# Reshaping a minibinder for a tetrapyrrole methylase domain

A tryptophan sits among alanines on one helix of our target, a bulky ring surrounded by some of the smallest side chains a protein has. Nearby lie a second tryptophan and a short strand carrying an aspartate and a proline. The target is a tetrapyrrole methylase domain-containing protein from an unclassified Pseudonocardia, and the binder is a 76-residue minibinder. Every structure here, and every gain, loss or tie, comes from computation rather than measurement.

Target sequence: MTQPVLQTTNTLVGVGVGPGDPELVTAEVADLLATAEVVFVPVTAQAETGRAERTVLYYAEAWRVDPVVVAPPGCGRAPDAAAVQVAAWFAAHPGSTAVFATSGDPSVHPVFGRLAASVRVLLGALDLRFVPGNRAVRGEAS

Starting binder: NPKKKKKIISKFFNEVKKNMAKLFKRKKKRLEKEAGNPPYSEEYKKKLELLEEKMANYMAVLEILKQRMEHVLKHQ

This is the structural model for those sequences.
């Protein structure tokens, strides 16, 4: 592994995939899910398929979808097991882009924000991008 | 206390390995379901080989990340 001062940069893209109908994700999100080398989805310790994973599987082959076990909120400053898993992926694929699927707006998602910060600490650097899902669904009923 | 911190880090990494083993098993089970019964296709064999290589790489990298976590705690 090399320091981030080299020409390779790891990129983590938080994408919004819900809540809501899987068919309502944006074209940009759908394309990212369909083409990304890996799509991380948060799961509980039971590792059961959750809502975000169900939406992701509508667009991505199951082989490319990696569940990551997220700790409950309030775990202090220790790295989350999910952050270690994501960092390990980047260590094995330097200079690559990974997608992390969130239900809701990734730019304000506390689990993704904490995960991204932990991954950046473990790797030394990380480019972070945010691609929202379809934000119009909930506001149109009024 | 450095001895206490080292034990905490070791316990944390053992739990990470356990969680990753569960997720690896889940992906293997999905591949087997898709493949049906023997004899297995070349596509299945390639995907299984890649999955096993991915798991081996994660395990090899976990020691590097353990060292990084130890350095981060000292640096901060």
């Amino acid at each position: 592994m090399t320091q981030p001062v080299l020409q390779t940069t790891n990129t983590l893209v938080g994408v919004g995939v819900g809540p809501g109908d899987p068919e309502l994700v944006t074209a940009e999100v759908a394309d990212l899910l369909a083409t990304a080398e890996v799509v991380f989805v948060p799961v509980t310790a039971q590792a059961e398929t959750g809502r975000a994973e169900r939406t992701v599987l509508y667009y991505a082959e199951a082989w490319r979808v990696d569940p990551v076990v997220v700790a409950p909120p309030g775990c202090g400053r220790a790295p989350d097991a999910a952050a270690v898993q994501v960092a390990a992926w980047f260590a094995a694929h330097p200079g690559s882009t990974a997608v992390f699927a969130t239900s809701g707006d990734p730019s304000v998602h506390p689990v993704f924000g904490r995960l991204a910060a932990s991954v950046r600490v473990l790797l030394g650097a990380l480019d972070l991008r945010f691609v929202p899902g379809n934000r119009a669904v909930r506001g149109e009923a009024s | 206390n450095p001895k206490k911190k080292k034990k905490i880090i070791s316990k944390f990494f053992n739990e990470v390995k356990k969680n990753m083993a569960k997720l690896f098993k889940r992906k293997k089970k999905r591949l087997e379901k898709e493949a049906g019964n023997p004899p297995y296709s070349e596509e299945y064999k390639k995907k299984l080989e890649l999955l096993e290589e991915k798991m081996a790489n994660y395990m090899a990298v976990l020691e590097i990340l353990k060292q990084r976590m130890e350095h981060v705690l000292k640096h901060q």

At the outset, the binder's first helix runs from the target's Pro79–Val84 patch past Pro67 to Asp66 and Glu53. Its second helix covers the target's Ala87, Ala88, Trp89 and Ala91. Substitutions always refer to the binder, and each candidate is built from and compared with the incumbent, the best design so far.

## Phe13→Thr/Arg26→Tyr/Tyr58→Thr

What happens when two aromatics become threonines and an arginine becomes aromatic?

Result: Predicted affinity is lower, and the starting design stays. The candidate has no reliable pose, so only the old contacts can guide us. Phe13 touched the target's Val84, Arg26 formed a salt bridge with its Glu53, and Tyr58 lay against its Ala88 and Trp89 while hydrogen bonding to Asp66. Threonine cannot cover as much as a ring, but no single substitution can be blamed.

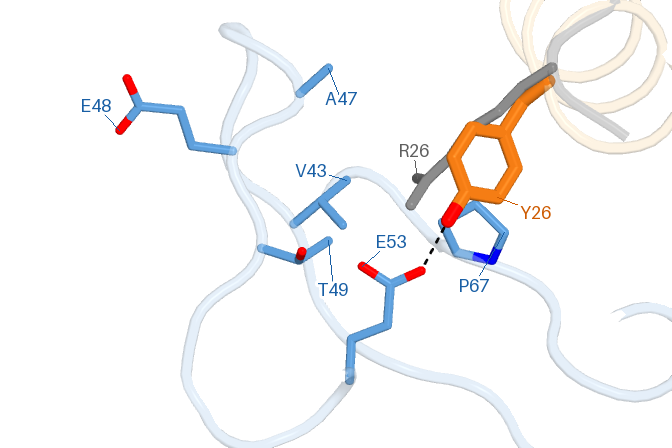
Arg26→Tyr near the target's Ala47, Thr49 and Glu53, with the old side chain gray, the new one orange and target residues blue. The close-ups each come from a single predicted structure, whose polar contacts are dashed; a bond that most other predictions lack is treated as absent in the text.

## Phe12→Leu

How does a smaller hydrophobe fare at this first-helix position?

Result: The predicted gain is large, and Leu12 joins the incumbent. Leucine keeps phenylalanine's contacts with the target's Asp80, Ala81 and Val84 and gives up Pro79. Losing a contact hardly explains a gain, though a branched side chain may fit more comfortably than a rigid ring where the target's loop meets its helix.

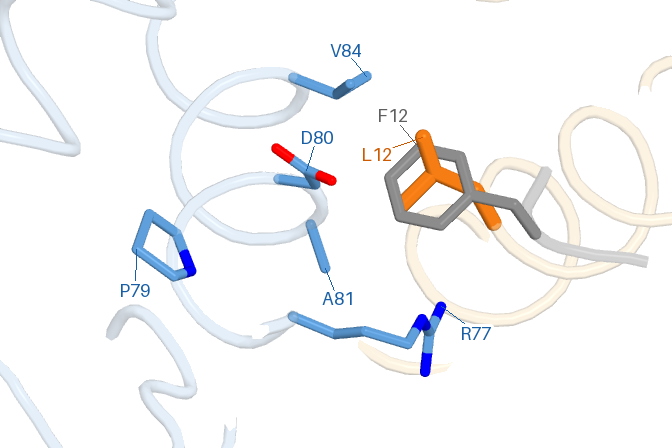
Phe12→Leu beside the target's Pro79, Asp80, Ala81 and Val84.

## Lys27→Tyr

Can tyrosine stand in for lysine on the first helix?

Result: The substitution is predicted to be harmful and is dropped. Lys27 made a salt bridge with the target's Asp66 and hydrogen bonds to the backbone of its Trp63 and Val65. Tyrosine rests against Trp63 and hydrogen bonds to Asp66 and the Trp63 backbone, but loses the Val65 bond and the charge pairing. This oxygen-rich spot probably suits a positively charged amine better.

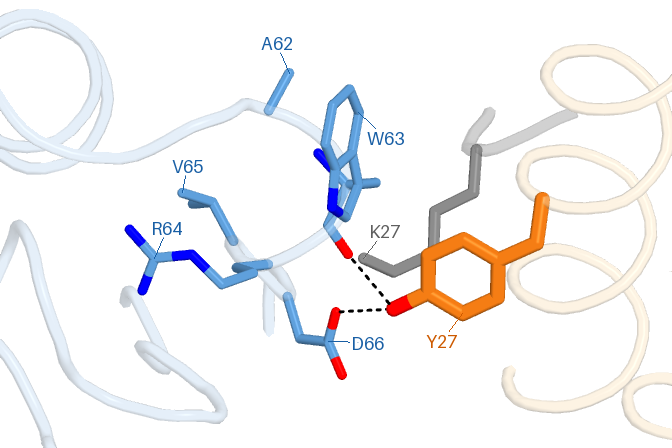
Lys27→Tyr with the target's Trp63, Val65 and Asp66.

## Glu15→Asp/Lys54→Ala/Leu65→Ala

What does shortening three side chains do?

Result: This candidate underperforms badly in silico, with no dependable pose, and is discarded. In the incumbent, Glu15 only grazes the target's Ala81, and Lys54 its Trp63 and His93. The binder's Leu65 sits against the target's Ala87 and Ala88, so removing that hydrophobic cover is the likeliest cost, although it is not tested alone.

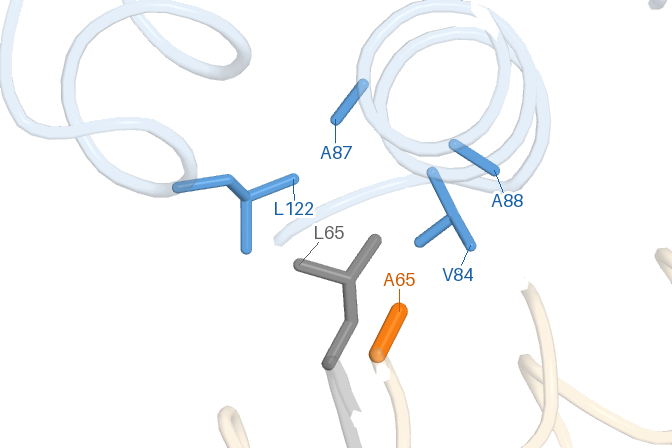
Leu65→Ala near the target's Ala87, Ala88 and Leu122.

## Phe13→Met/Leu23→Gln/Tyr58→Ala

How do two flexible side chains and an alanine compare?

Result: The modelled interaction gets weaker, so the incumbent stands. Met13 still meets the target's Val84, and Gln23 keeps its Pro67 but not Asp66. Ala58 loses tyrosine's hold on the target's Trp89 and Ala92, while the binder's Leu51 leaves the target's Trp63. The missing ring at position 58 is a plausible cause.

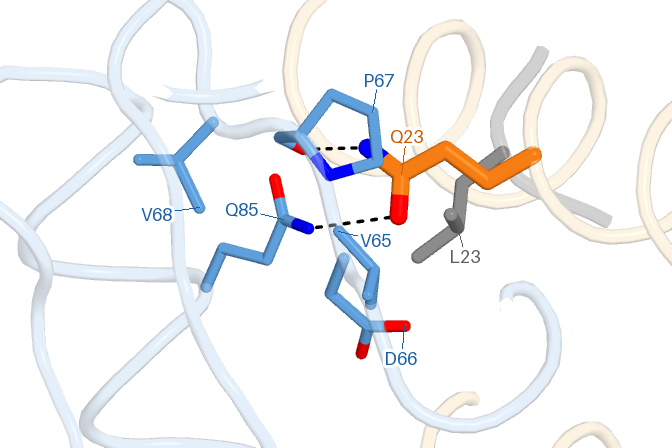
Leu23→Gln beside the target's Asp66 and Pro67.

## Phe13→Tyr/Leu23→Asn

What comes of making two first-helix positions more polar?

Result: Predicted affinity is higher, and both substitutions carry forward. Tyr13 touches the target's Val84 as before. Where leucine leaned on the target's Asp66 and Pro67, Asn23 hydrogen bonds to the Pro67 backbone, a natural job for a short amide beside a strand. Elsewhere, the binder's Tyr58 gains a bond to the target's Gln85 backbone, while Asn19 and Lys27 lose contacts with the target's Val69 and Val65, respectively. The credit cannot be divided.

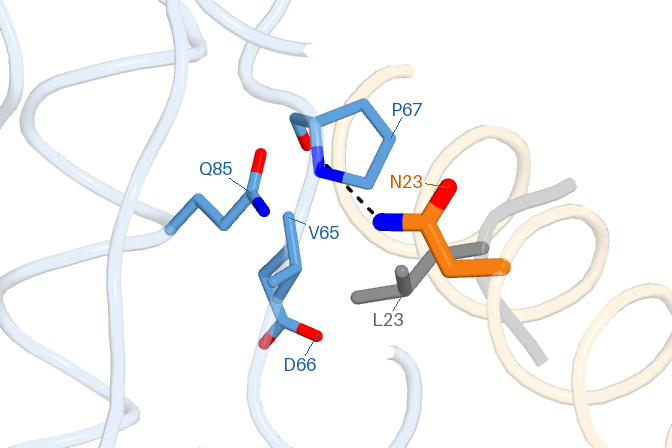
Leu23→Asn next to the target's Asp66, Pro67 and Gln85.

## Val16→Glu/Asn23→Trp/Val61→Tyr

How does the interface respond to an acid and two large rings?

Result: The predicted loss is large, and nothing is kept. No trustworthy pose emerges. Val16 had nestled against the target's Ala81, Val84 and Gln85, and Val61 against its Ala88, Ala91 and Ala92. A charge at the first spot or a ring at the second could disturb that close fit, and tryptophan may be unable to reproduce Asn23's backbone bond.

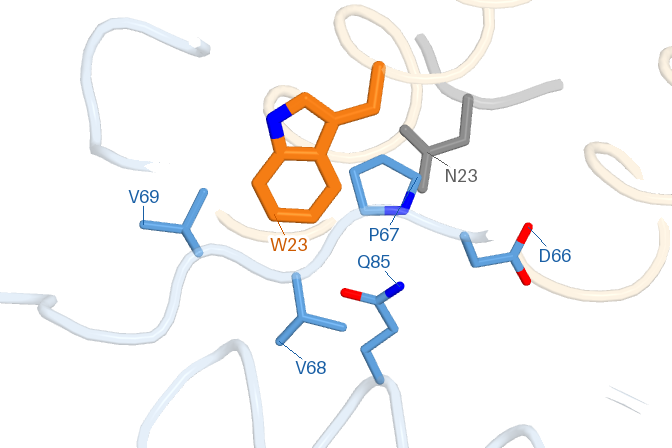
Asn23→Trp near the target's Asp66, Pro67 and Val69.

## Asn57→Ala/Tyr58→Phe/Val61→Ala

What if three neighbours on the second helix are trimmed?

Result: The candidate outperforms in silico and becomes the incumbent. Phe58 gives up the hydroxyl and the bond to the target's Gln85 backbone, but lies against its Gln85, Ala88 and Trp89. Ala61 keeps the target's Ala91 and Ala92 while releasing Ala88, and position 57 still just brushes Ala92. The binder's Lys27 regains its bond to the target's Val65 backbone. Smaller side chains may let the two helices settle together more neatly.

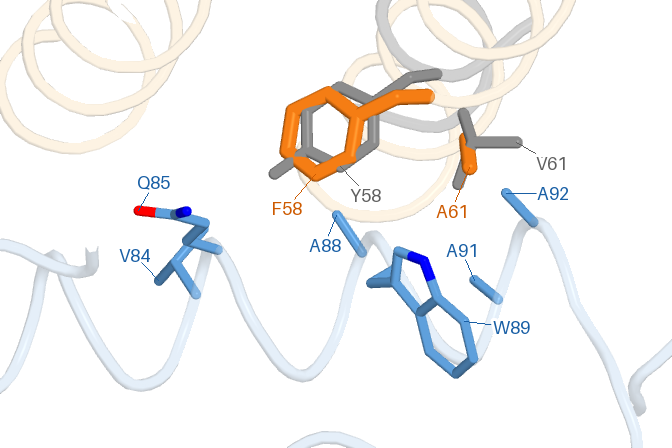
Tyr58→Phe and Val61→Ala facing the target's Gln85, Ala88, Trp89, Ala91 and Ala92.

## Lys6→Leu/Tyr13→Val/Ile64→Gly

What do two aliphatic side chains and a glycine bring?

Result: The trio is predicted to be helpful and is adopted. None of these positions holds a lasting contact with the target before or after, including Tyr13, which no longer engages the target's Val84 in the incumbent. The contacts do not explain this gain.

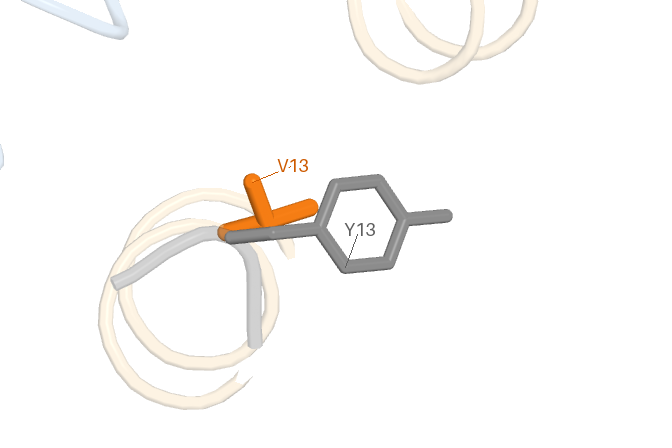
Tyr13→Val, with no target residue close enough to draw.

## Ile8→Asp/Asn37→Thr/Lys46→Gln

Does it matter if the binder becomes more negative?

Result: Predicted affinity is essentially unchanged, and the incumbent remains. These positions, in the first helix, the loop and the second helix, all stay clear of the target. The binder's Leu12 picks up the target's Pro79, with no evident benefit.

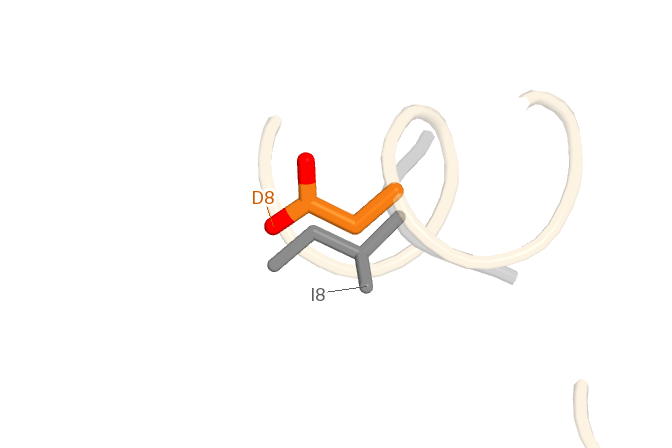
Ile8→Asp, with no target residue within drawing range.

## Arg30→Met/Phe58→Tyr/Ala61→Met

How do two methionines and a restored hydroxyl perform?

Result: The modelled interaction gets much weaker, and the candidate is set aside. The binder adopts a different pose. Met30 loses arginine's contact with the target's Ala62, Tyr58 exchanges the target's Gln85 and Trp89 for Val84, and Met61 moves from its Ala91 and Ala92 to Ala87, Ala88 and Leu122. Earlier incumbents carried Tyr58, so suspicion falls more on the methionines, especially the added bulk at 61.

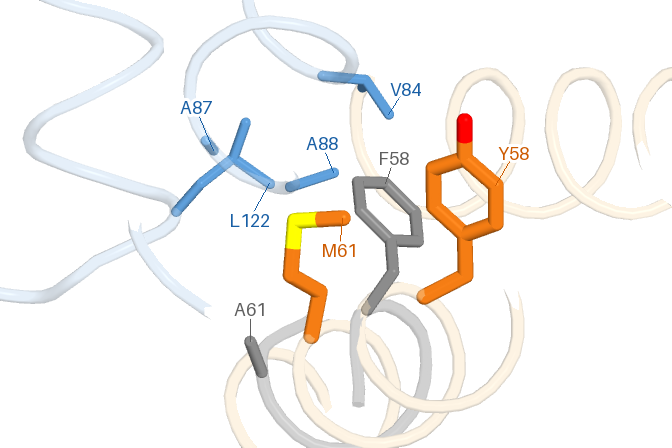
Ala61→Met and Phe58→Tyr near the target's Val84, Ala87, Ala88 and Leu122, with the old binder laid onto the new pose.

## Val16→Arg/Phe58→Glu

What happens when charges replace two hydrophobic side chains?

Result: Predicted affinity is far lower, and neither is retained. Glu58 hydrogen bonds to the target's Trp89 and touches its His93, but gives up Gln85 and Ala88 and comes close to Asp66, where like charges should repel. Arg16 keeps the target's Val84 and Gln85 but loses Ala81. The binder's Glu15 and Met20 also lose their partners, suggesting that the first helix loosens.

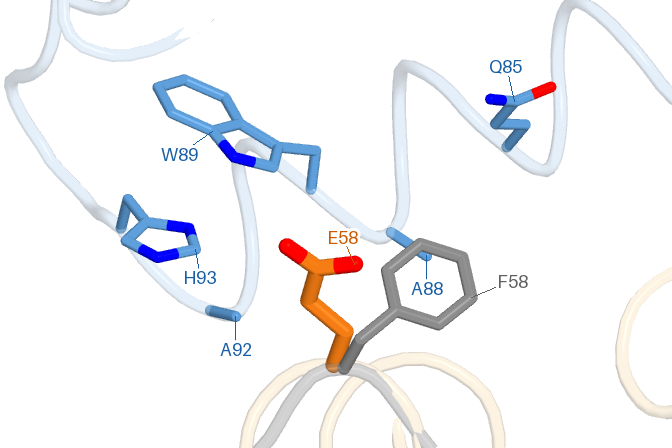
Phe58→Glu among the target's Gln85, Ala88, Trp89 and His93.

## Asn23→Phe/Lys27→Val

Can hydrophobic side chains do the work of this polar pair?

Result: This brings a predicted loss, leaving the incumbent in place. Phe23 still touches the target's Pro67, and Val27 its Trp63, but all their backbone hydrogen bonds and the salt bridge to the target's Asp66 disappear. Along with Lys27→Tyr, this suggests that mere contact cannot replace polar pairing here.

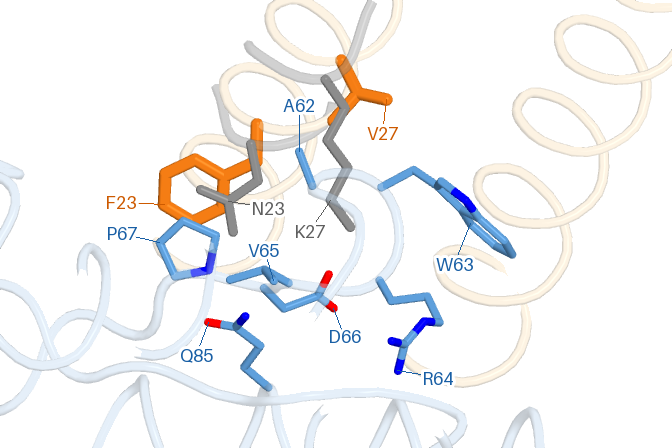
Asn23→Phe and Lys27→Val along the target's Trp63, Val65, Asp66 and Pro67.

## Leu62→Phe

How does a ring fare at this second-helix position?

Result: The substitution is predicted to be very harmful and is rejected. Phenylalanine keeps leucine's contact with the target's Ala88 and adds Val84, while the binder's Leu12 gains the target's Pro79. The extra contacts do not account for a loss. Perhaps the ring crowds the interface or the binder's own core.

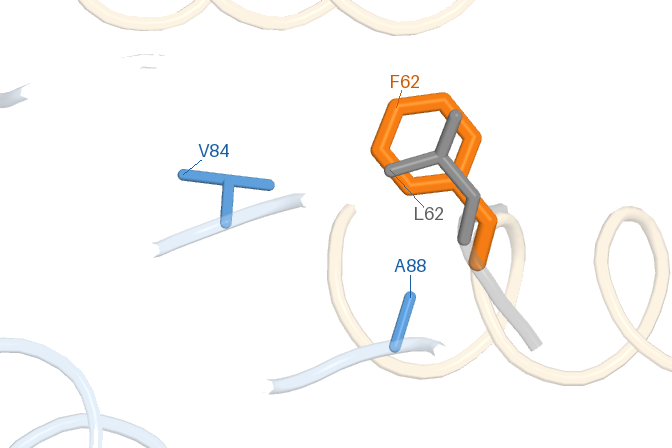
Leu62→Phe against the target's Val84 and Ala88.

## Arg30→Met/Ala57→Leu/Leu62→Arg

What follows when one arginine goes and another arrives?

Result: The candidate underperforms by a wide margin in silico and goes no further. The pose shifts. Arg62 loses leucine's contact with the target's Ala88, and the binder's Phe58 comes away from the target's Gln85 and Trp89. Met30 only skims the target's Ala62, and Leu57 its Ala92 and His93. A long, charged side chain probably fits poorly at binder position 62, though Met30 may contribute.

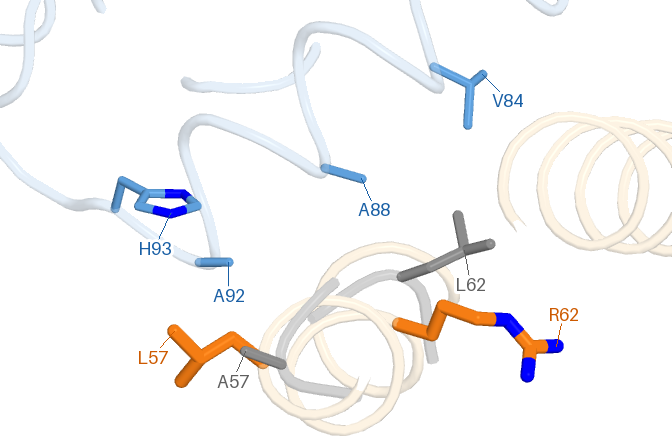
Leu62→Arg and Ala57→Leu near the target's Val84, Ala88, Ala92 and His93.

## Asn19→Gln/Arg30→Gln/Phe58→Trp

What do two glutamines and a larger ring change?

Result: The set is predicted to be harmless, but a tie does not displace the incumbent. Trp58 keeps phenylalanine's partners, reaches the target's Phe40 and Asp66, and bonds to its Gln85 backbone. Gln19 firms up a faint contact with the target's Val69, and Gln30 retains its Ala62, while the binder's Glu15 loses the target's Ala81. Position 58 seems to have room for a bigger aromatic.

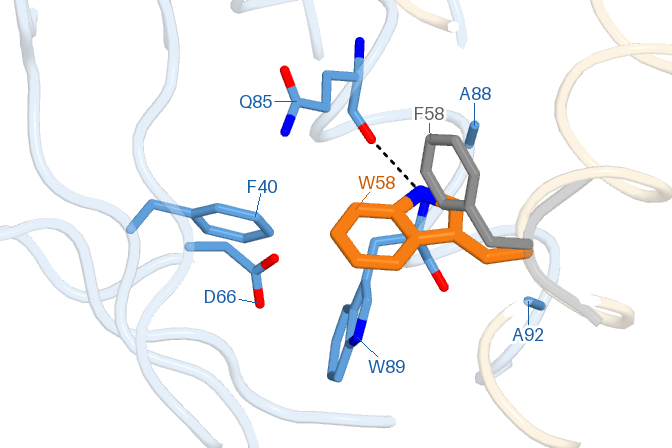
Phe58→Trp with the target's Phe40, Asp66, Gln85, Ala88 and Trp89.

## Leu12→Ile/Arg26→Leu/Ala57→Leu

How do three branched hydrophobes compare?

Result: The modelled interaction is about as strong as before, so none is carried forward. Ile12 keeps the target's Ala81 and trades Asp80 for Pro79 and Val84, while Leu57 settles onto its Ala92. Leu26 loses the salt bridge to the target's Glu53, which is either dispensable or offset by the other changes.

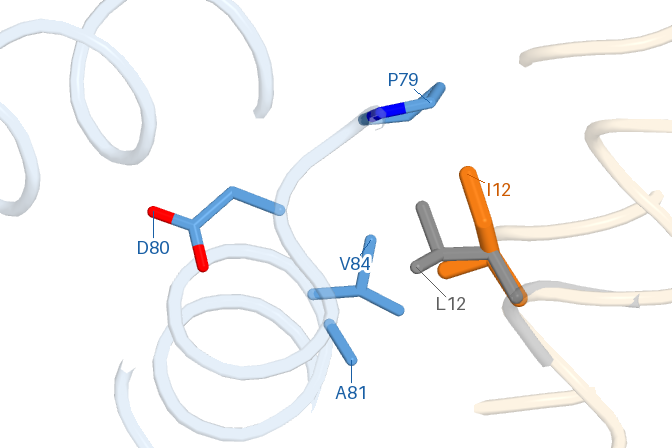
Leu12→Ile beside the target's Pro79, Asp80, Ala81 and Val84.

## The final design

The best design is the incumbent established by Lys6→Leu/Tyr13→Val/Ile64→Gly. Relative to the start, it carries Lys6→Leu/Phe12→Leu/Phe13→Val/Leu23→Asn/Asn57→Ala/Tyr58→Phe/Val61→Ala/Ile64→Gly. Its predicted affinity is far higher, and its interface is modelled with confidence.

Final binder: NPKKKLKIISKLVNEVKKNMAKNFKRKKKRLEKEAGNPPYSEEYKKKLELLEEKMAAFMAALEGLKQRMEHVLKHQ

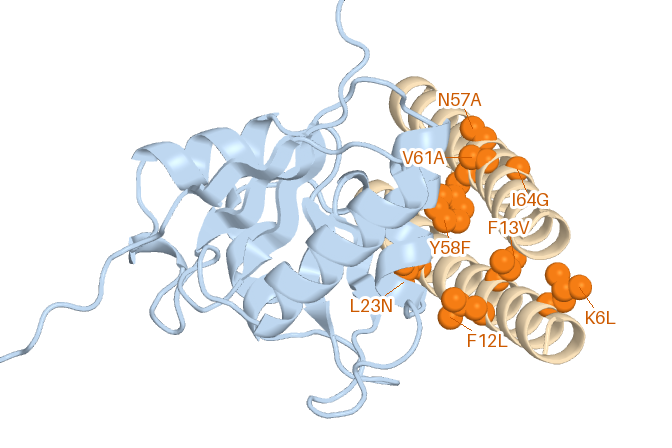
The final complex, with the target pale blue, the binder pale orange and side chains that differ from the start as orange spheres.

## What this target wants

Along the target's alanine-rich helix, the predictions favor hydrophobic side chains of modest size: leucine or possibly isoleucine at binder position 12, valine at 16, alanine at 61, and leucines at 62 and 65. The exception is binder position 58, where an aromatic, phenylalanine or possibly tryptophan, lies against the target's Ala88 and Trp89.

At the target's strand, they favor polar partners. The binder's Asn23 bonds to the target's Pro67 backbone, and its Lys27 pairs with the target's Asp66 and nearby backbone oxygens. Binder positions 26 and 57 appear more flexible, and 30 seems to accept glutamine.

The predictions argue most directly against phenylalanine at binder positions 12 and 62 and tyrosine at 27. Combined substitutions also caution against charges at 16, 58 and 62, bulk at 61, and small side chains at 58 and 65. Fit and chemistry seem to matter more here than touching additional target residues.